User: The target is an Lrp/AsnC ligand binding domain-containing protein from Asanoa.

Target sequence: MSGEVEAVVLVWLNHTKDAPCLEAYLARRPEVVDAWWVAADSDAVVRVRCQDMAALDGLVRGLRHHAGAGRTLTHLVLRPFDLHRSRSWHEPLGSHPVTTHVVATAAALH

Starting minibinder: GLVLKNVTVDWDGVELTYTEVTVYFDEDGSVIFSVIDSDGDTLEYSFSKYAEIIPEVDDPDVILYVKLADNVYMYVLEKDGKSKIRFVTN

This is the structural model for those sequences.
């Protein structure tokens, strides 16, 4: 992959009625890999993979301008876990879990 | 936190400019960017929870140097009243 940037974006909506706007925005963005409504302080969590930081910045700005996001917190993925390194000599084919990056959600409390 | 105005952020050669960037170390050791974009909106970016400030740097323009991960470093540079943040990944 040619220098892609991956991130987990936490989204707080301005109003609960903006949920269809968020869903529509995410559905039309190819950068969006996964998205969830969550039982947390934020309303939604979005996993994205972008060509570069400019693309990520533009996507996050679009959340605020087009998707009803009143606040976002973007966790950049620095280094994914290498979950295959410790398993190479013991694991049968097909037993590997679907890898999801793990980023501890930081509370946006400053 | 460290506040930089009219700052250029360079991620492996991709540059973005922000009106203001504040760099915090959170209580848990996270490095947080709080940026103000051209529309006046605040965006927040979060980095490693294991960030390590590196105290000695040979470059006099570098005012903050942080190891974010084994392969990711962040430099804050200031020269002639201009500020730049550079991320280096390998």
């Amino acid at each position: 992959m040619s220098g892609e940037v991956e991130a987990v974006v936490l989204v707080w909506l301005n109003h609960t009625k903006d949920a269809p706007c968020l869903e529509a925005y995410l559905a039309r963005r190819p950068e969006v890999v996964d998205a969830w409504w969550v039982a947390a302080d934020s309303d939604a969590v979005v996993r994205v993979r972008c060509q570069d930081m400019a693309a990520l910045d533009g996507l996050v700005r679009g959340l605020r301008h087009h998707a009803g996001a009143g606040r976002t917190l973007t966790h950049l993925v620095l280094r994914p876990f290498d979950l295959h390194r410790s398993r190479s000599w013991h694991e049968p084919l097909g037993s590997h879990p679907v890898t999801t990056h793990v980023v501890a959600t930081a509370a946006a409390l400053h | 936190g460290l506040v930089l105005k009219n700052v250029t952020v360079d991620w492996d050669g991709v540059e973005l400019t922000y009106t203001e960037v504040t760099v915090y170390f959170d209580e848990d050791g996270s490095v947080i960017f709080s940026v103000i974009d051209s529309d006046g909106d605040t965006l927040e970016y979060s980095f490693s929870k294991y960030a390590e400030i590196i105290p000695e740097v040979d470059d006099p323009d570098v005012i903050l140097y942080v190891k974010l991960a084994d392969n990711v470093y962040m430099y804050v540079l200031e020269k002639d009243g201009k500020s730049k943040i550079r991320f280096v990944t390998n």

Every structure and outcome here comes from computation, not from an assay.

The binder's E44 forms a salt bridge with target R71, rests against L73 and pairs backbones with T74. Is E44K likely to make the binder stickier?

Advisor: No, likely less sticky, and no reliable pose emerges. Lysine probably puts a repelling positive charge beside target R71.

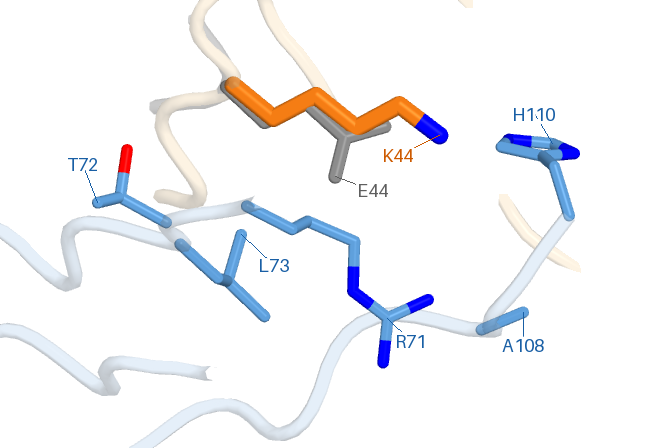
E44K near target R71, T72 and L73, with the old side chain gray, the new one orange and target residues blue. In every panel, a dashed line is a polar contact in that particular model; some don't hold up in repeat predictions, and the text doesn't count them.

User: Binder D37 lies against target R61 in a salt bridge. Does D37E send binding up or down, or leave it flat?

Advisor: Down, by prediction, with an uncertain pose. The charge is preserved, so the longer side chain may misplace the carboxylate.

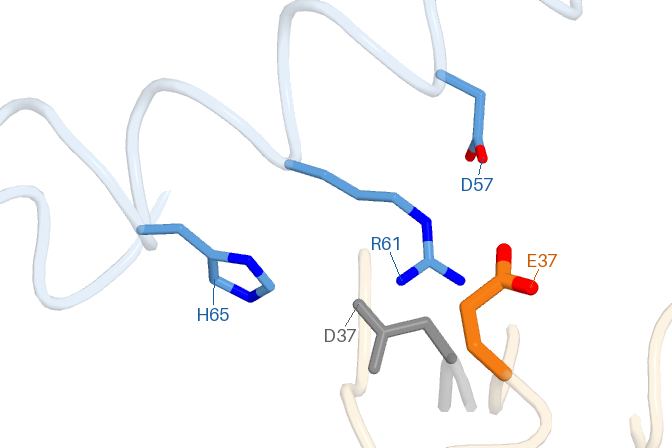
D37E near target D57, R61 and H65.

User: Binder Y45 hydrogen-bonds to target D57 and touches T74 and L76, while binder D70 forms a salt bridge with target R79. Where does Y45F/D70E rank?

Advisor: Below the parent sequence in predicted binding, with no dependable pose. Phenylalanine lacks the hydroxyl that reaches target D57, though D70E could also contribute.

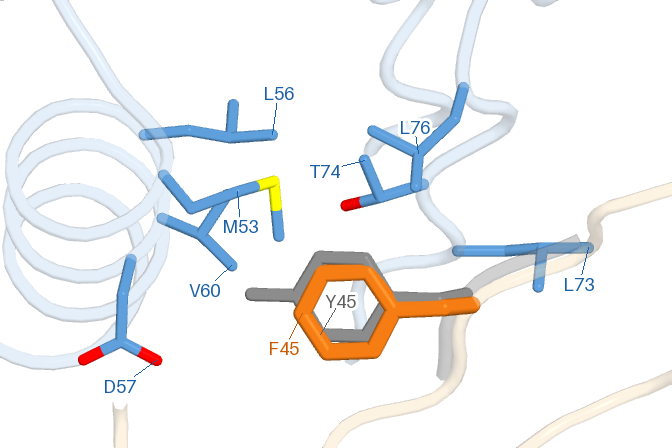
Y45F near target M53, D57, T74 and L76.

User: Y45I/N71P replaces that same tyrosine and N71, which grazes target R79. Does binding get better or worse?

Advisor: Worse, most likely, and the pose is again uncertain. Both Y45 variants remove the hydroxyl, suggesting it matters, but neither isolates it.

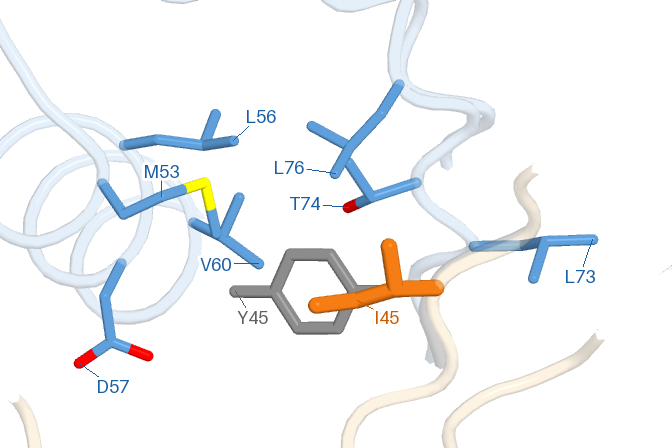
Y45I near target M53, D57, T74 and L76.

User: Binder L43 sits against target V60 and R64, and binder L68 brushes target L78. What does L43Y/L68M do to binding strength?

Advisor: Predicted strength increases greatly, and this becomes the parent sequence. Y43 keeps leucine's contacts, adds target R61 and hydrogen-bonds to D57, while M68 makes no lasting contact. Binder V14 also reaches target A54, Y45 reaches M53, and E44 pairs backbones with T72. Tyrosine plausibly covers more of the target helix while anchoring its hydroxyl, although the substitutions are not tested separately.

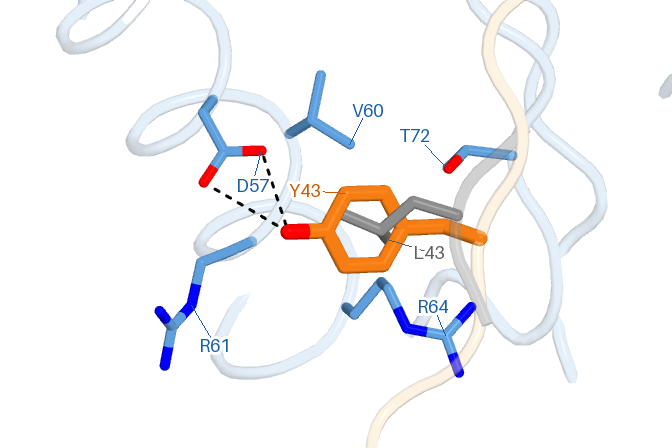
L43Y near target D57, V60, R61 and R64.

User: Binder L16 contacts target M53, A54 and D57, and binder V72 hardly reaches target L78. Does L16V/V72W gain or lose affinity?

Advisor: It is predicted to lose a great deal. V16 retains only target A54, W72 lies against L76 and L78, and binder Y45 leaves M53. Valine may be too short, or tryptophan too bulky.

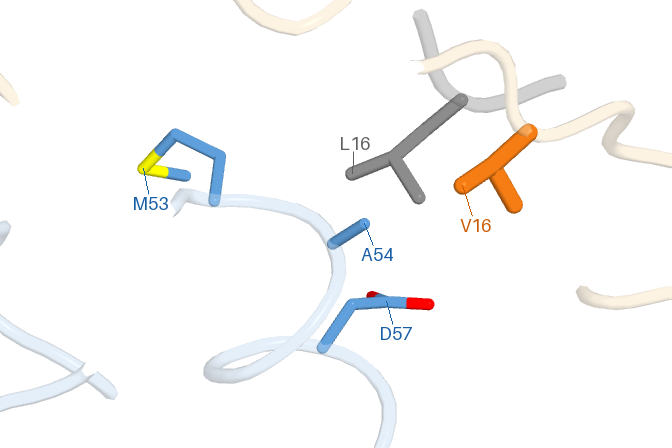
L16V near target M53, A54 and D57.

User: Binder S38 skims target R61, and D70 has its salt bridge to target R79. Is S38D/D70N likely to be stickier?

Advisor: No, likely about unchanged, so it is not kept. D38 bridges to target R61, Y43 gains a hydrogen bond there, and N70 hydrogen-bonds to the backbone of target L78. However, binder D39 loses its R61 bridge, and Y45 and F47 leave target M53. Gains and losses may cancel.

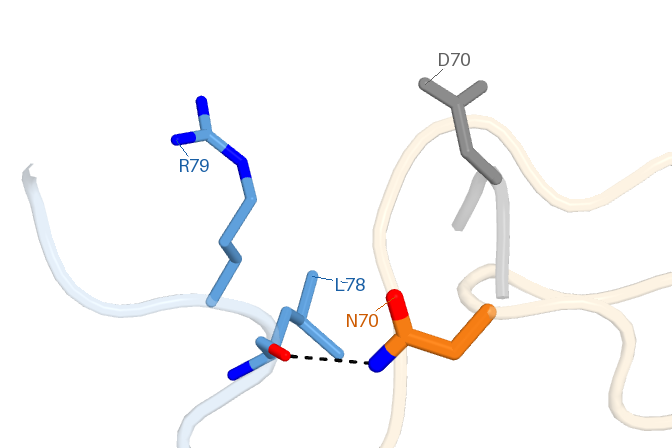
D70N near target L78 and R79.

User: Binder V14 rests on target D52 and A54. Up, down or flat for V14P?

Advisor: Down, in the model. Proline touches the same residues, but the pose moves and binder F47 loses target M53. Lacking a backbone NH, proline may distort this binder strand.

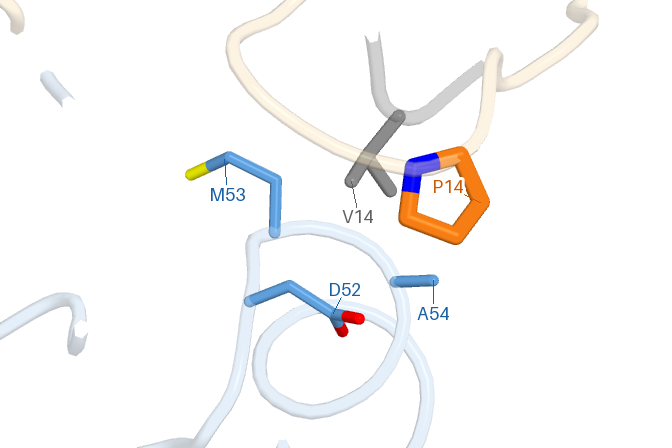
V14P near target D52, M53 and A54.

User: E44 now pairs backbones with target T72 and T74, alongside its R71 bridge and L73 contact. Where does E44I rank?

Advisor: Far below the parent sequence in predicted binding. Isoleucine keeps target L73 and T74 but loses R71 and T72. Binder Y43 no longer lies against target D57, and Y45 and F47 leave M53. Together with E44K, this suggests the negative charge helps secure the strand pairing.

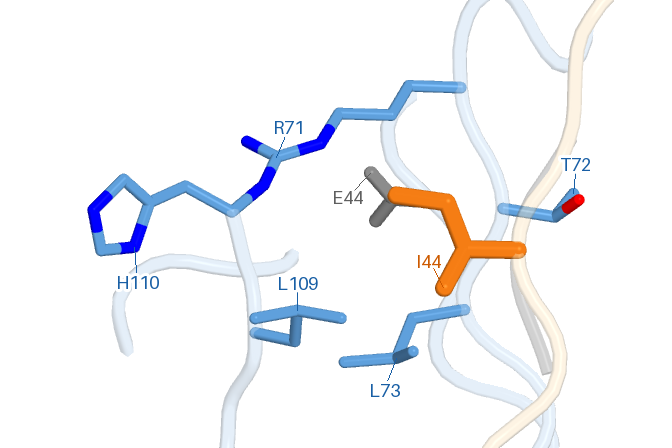
E44I near target R71, T72 and L73.

User: Binder Y18 touches and hydrogen-bonds to target D57, and D70 bridges to target R79. Better or worse with Y18K/D70Y?

Advisor: Much worse, most likely. K18 forms a salt bridge with target D57 but sits near the positive R61, while Y70 rests on L78 and R79. Binder D39 gains a hydrogen bond to target H65, but V14 loses A54 and Y45 loses M53. Repulsion from R61 or the lost R79 bridge could be responsible.

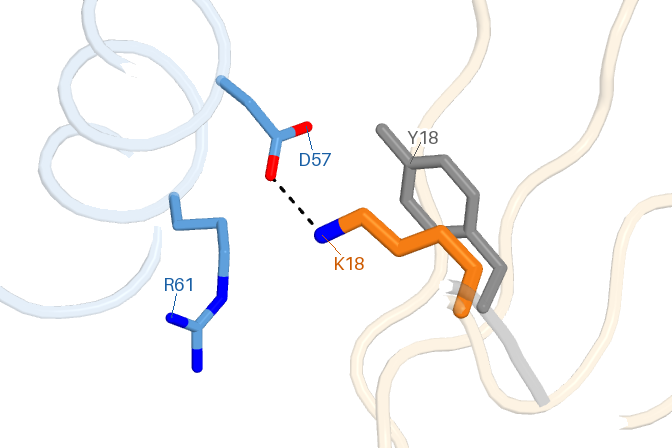
Y18K near target D57 and R61.

User: Binder Y18 and Y43 both hydrogen-bond to target D57, with Y43 also covering V60, R61 and R64. How does Y18H/Y43Q affect binding strength?

Advisor: Predicted strength decreases. H18 switches to target R61, while Q43 keeps the D57 hydrogen bond but packs less broadly. The pose moves, and binder D41 gains a bridge to target R64, but Y45 loses its bond to D57 and D37 its packing on R61. The tyrosines may work together around D57.

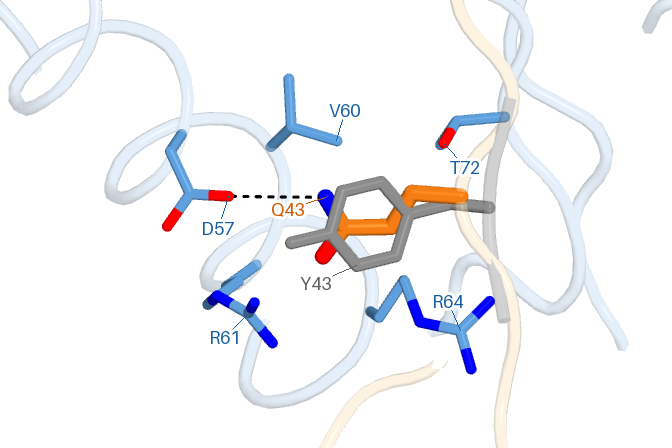
Y43Q near target D57, V60, R61 and R64.

User: Binder D37 bridges to target R61, while S46 touches and hydrogen-bonds to target H75 and pairs backbones with T74 and L76. Does D37L/S46T gain or lose affinity?

Advisor: It loses heavily, by prediction. L37 only grazes target R61 and H65, and T46 drops the hydrogen bonds to H75 and L76. In the altered pose, binder V14 and L16 lose contacts, W11 gains some, and D12 approaches the like-charged target D52. Either the missing charge or threonine's extra methyl could be the cause.

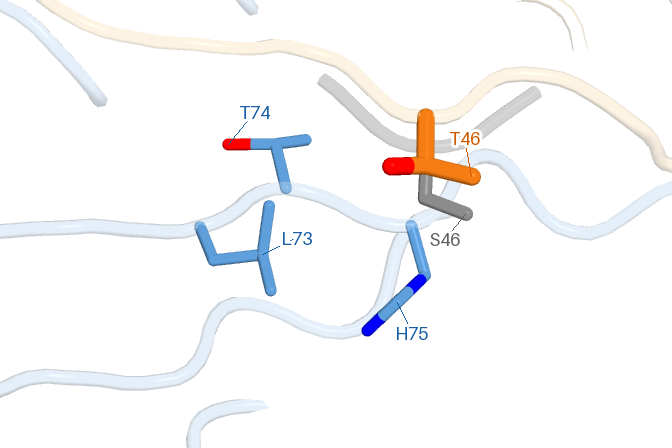
S46T near target L73, T74 and H75.

User: S38E/E44T changes the serine skimming target R61 and the glutamate bridging to target R71. Is it likely to be stickier?

Advisor: No, likely far less sticky. E38 gains a bridge to target R61, but T44 loses R71 and the T72 pairing. Binder V14 also leaves target A54, and F47 leaves M53. The resemblance to E44I points to the loss of glutamate.

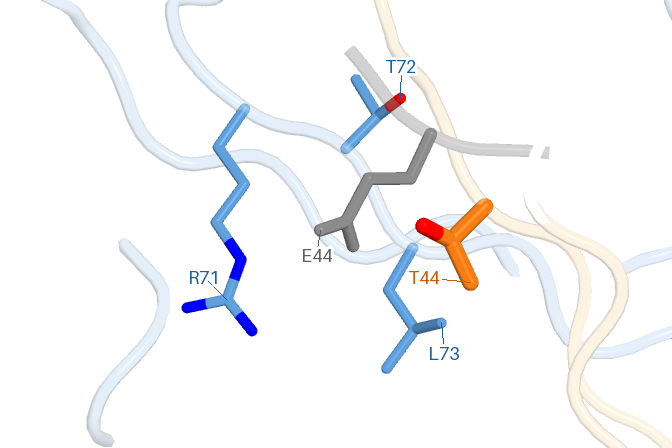
E44T near target R71, T72 and L73.

User: Binder A69 nestles against target L78. Up, down or flat for A69G?

Advisor: Down, as modelled. Glycine has no stable target contact, and binder Y45 loses target M53. Alanine's methyl probably supplies useful packing and steadies its strand.

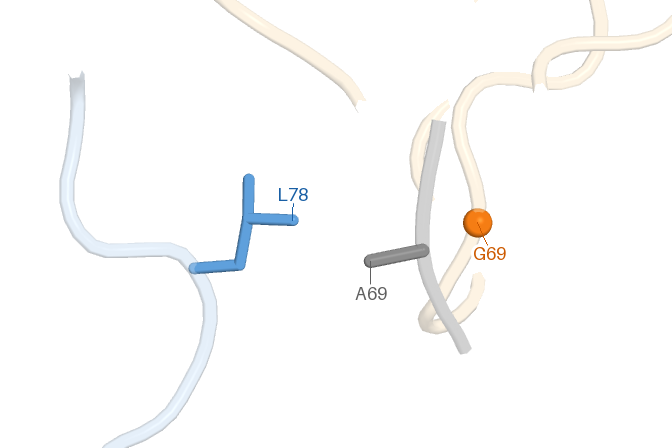
A69G near target L78.

User: Binder Y50 sits in a loop without persistent target contact. Where does Y50N rank?

Advisor: Above the parent sequence in predicted binding, so it becomes the new parent, retaining L43Y/L68M. N50 makes no persistent contact either, though binder D41 gains a salt bridge with target R64. The local contacts do not explain the improvement.

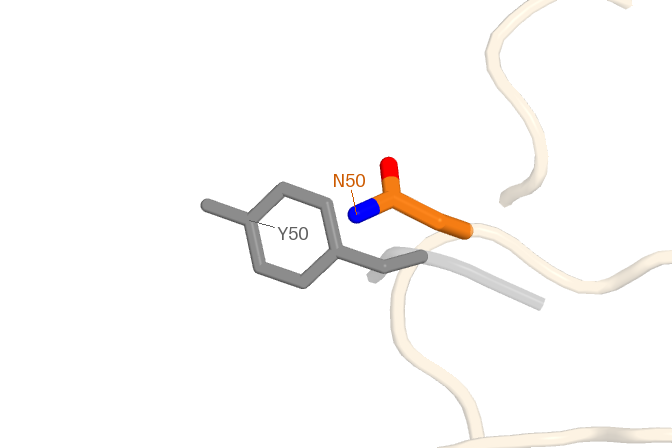
Y50N, with no target residue close enough to be drawn.

User: Binder S46 lies against target H75 and pairs with T74 and L76, while N71 now hydrogen-bonds to the backbone of target L78. Better or worse with S46T/N71M?

Advisor: Much worse, most likely. T46 keeps the backbone pairing but loses target H75, and M71 has no lasting contact. The pose changes, separating binder D41 from target R64 and E44 from R71 and T72. Both S46T variants fare badly, hinting that branching fits poorly here, but each carries another substitution.

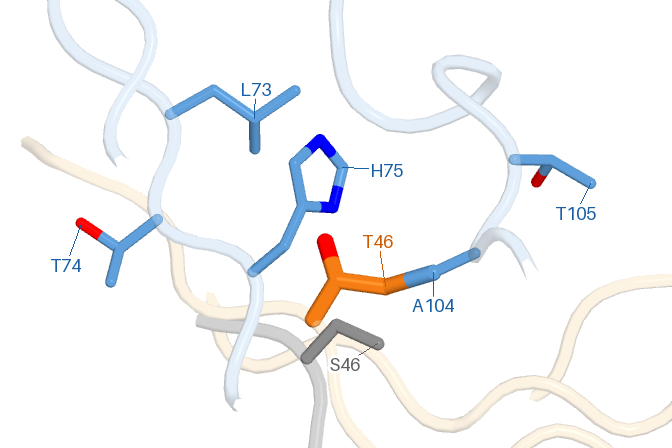
S46T near target L73, T74 and H75, with the old binder laid onto the new pose.

User: Binder D41 bridges to target R64 and hydrogen-bonds to H65, while F47 covers target M53 and L76. What does D41E/F47I do to binding strength?

Advisor: Predicted strength decreases. E41 keeps the bridge but only touches target H65, and I47 retains just L76. Binder W11, L16 and K49 lose target L76, M53 and L78, respectively. The longer acid or the missing ring may loosen the fit.

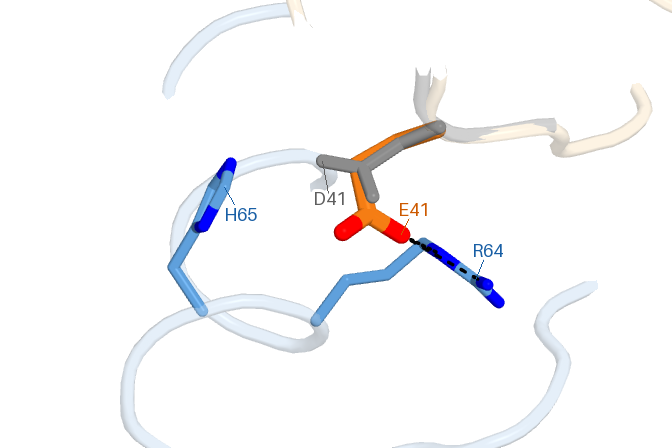
D41E near target R64 and H65.

User: Binder I32 only brushes target L73. Does I32V gain or lose affinity?

Advisor: It loses predicted affinity, and valine makes no consistent target contact. So faint a contact explains little, and isoleucine may instead support the binder's own sheet.

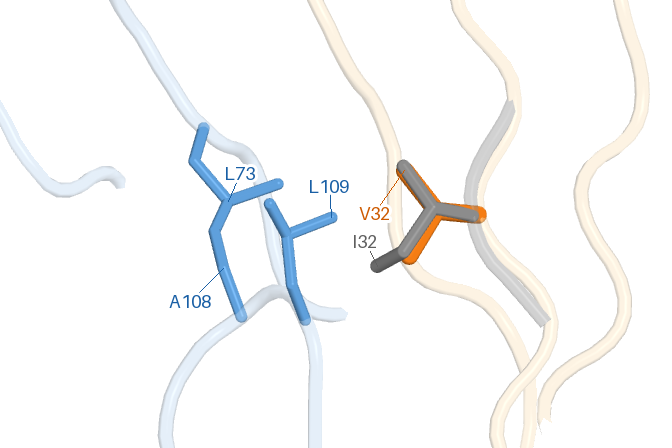
I32V near target L73, A108 and L109.

User: Binder L16 contacts target M53, A54 and D57, and F47 contacts target M53 and L76. Is L16I/F47V likely to be stickier?

Advisor: No, likely about unchanged, so the parent sequence stays. I16 keeps target M53 and D57, V47 keeps L76, and binder A69 and N71 leave target L78. The ring at 47 therefore seems dispensable here, which casts suspicion on D41E in the earlier pair.

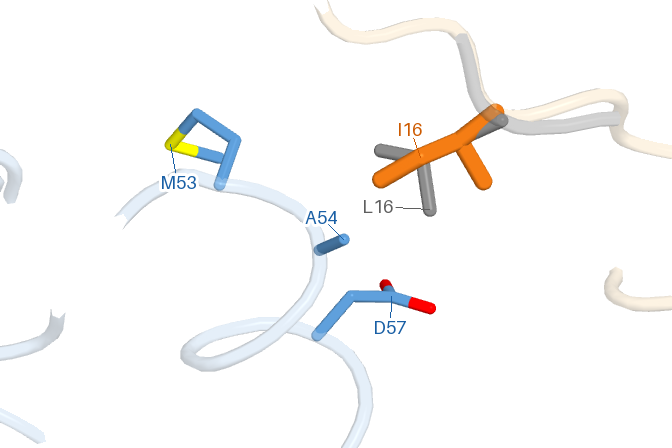
L16I near target M53, A54 and D57.

User: Which design is best overall, and what does this target want?

Advisor: The best carries L43Y/Y50N/L68M, with a confidently modelled interface and much better predicted binding than the start.

Final sequence: GLVLKNVTVDWDGVELTYTEVTVYFDEDGSVIFSVIDSDGDTYEYSFSKNAEIIPEVDDPDVILYVKMADNVYMYVLEKDGKSKIRFVTN

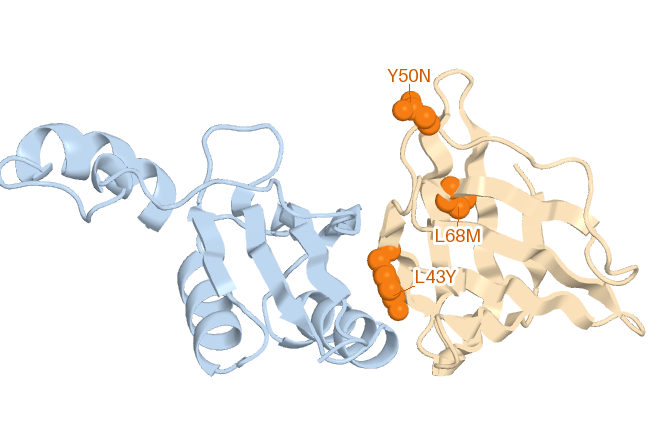
The final complex, with the target pale blue, the binder pale orange and side chains that differ from the start as orange spheres.

The predictions favor a binder strand that pairs with target T72, T74 and L76, with glutamate at 44 facing target R71 and serine at 46 beside H75. Against the target helix, they favor tyrosines at binder 18, 43 and 45 around D57, and aspartates at 37, 39 and 41 facing R61, R64 and H65. Binder W11, V14, L16 and F47 supply nonpolar cover around target M53, A54 and L76, with L16I/F47V tolerated. A69 and N71 meet target L78, and asparagine is preferred to tyrosine at binder 50, away from the interface.

Single substitutions argue against removing the charge at 44, lengthening D37, placing proline at 14, or trimming A69 or I32. Paired substitutions warn less firmly against threonine at 46, lysine at 18 and replacing the tyrosines around target D57. Neither variant that adds an acid at 38 improves predicted binding, despite its new salt bridge to target R61.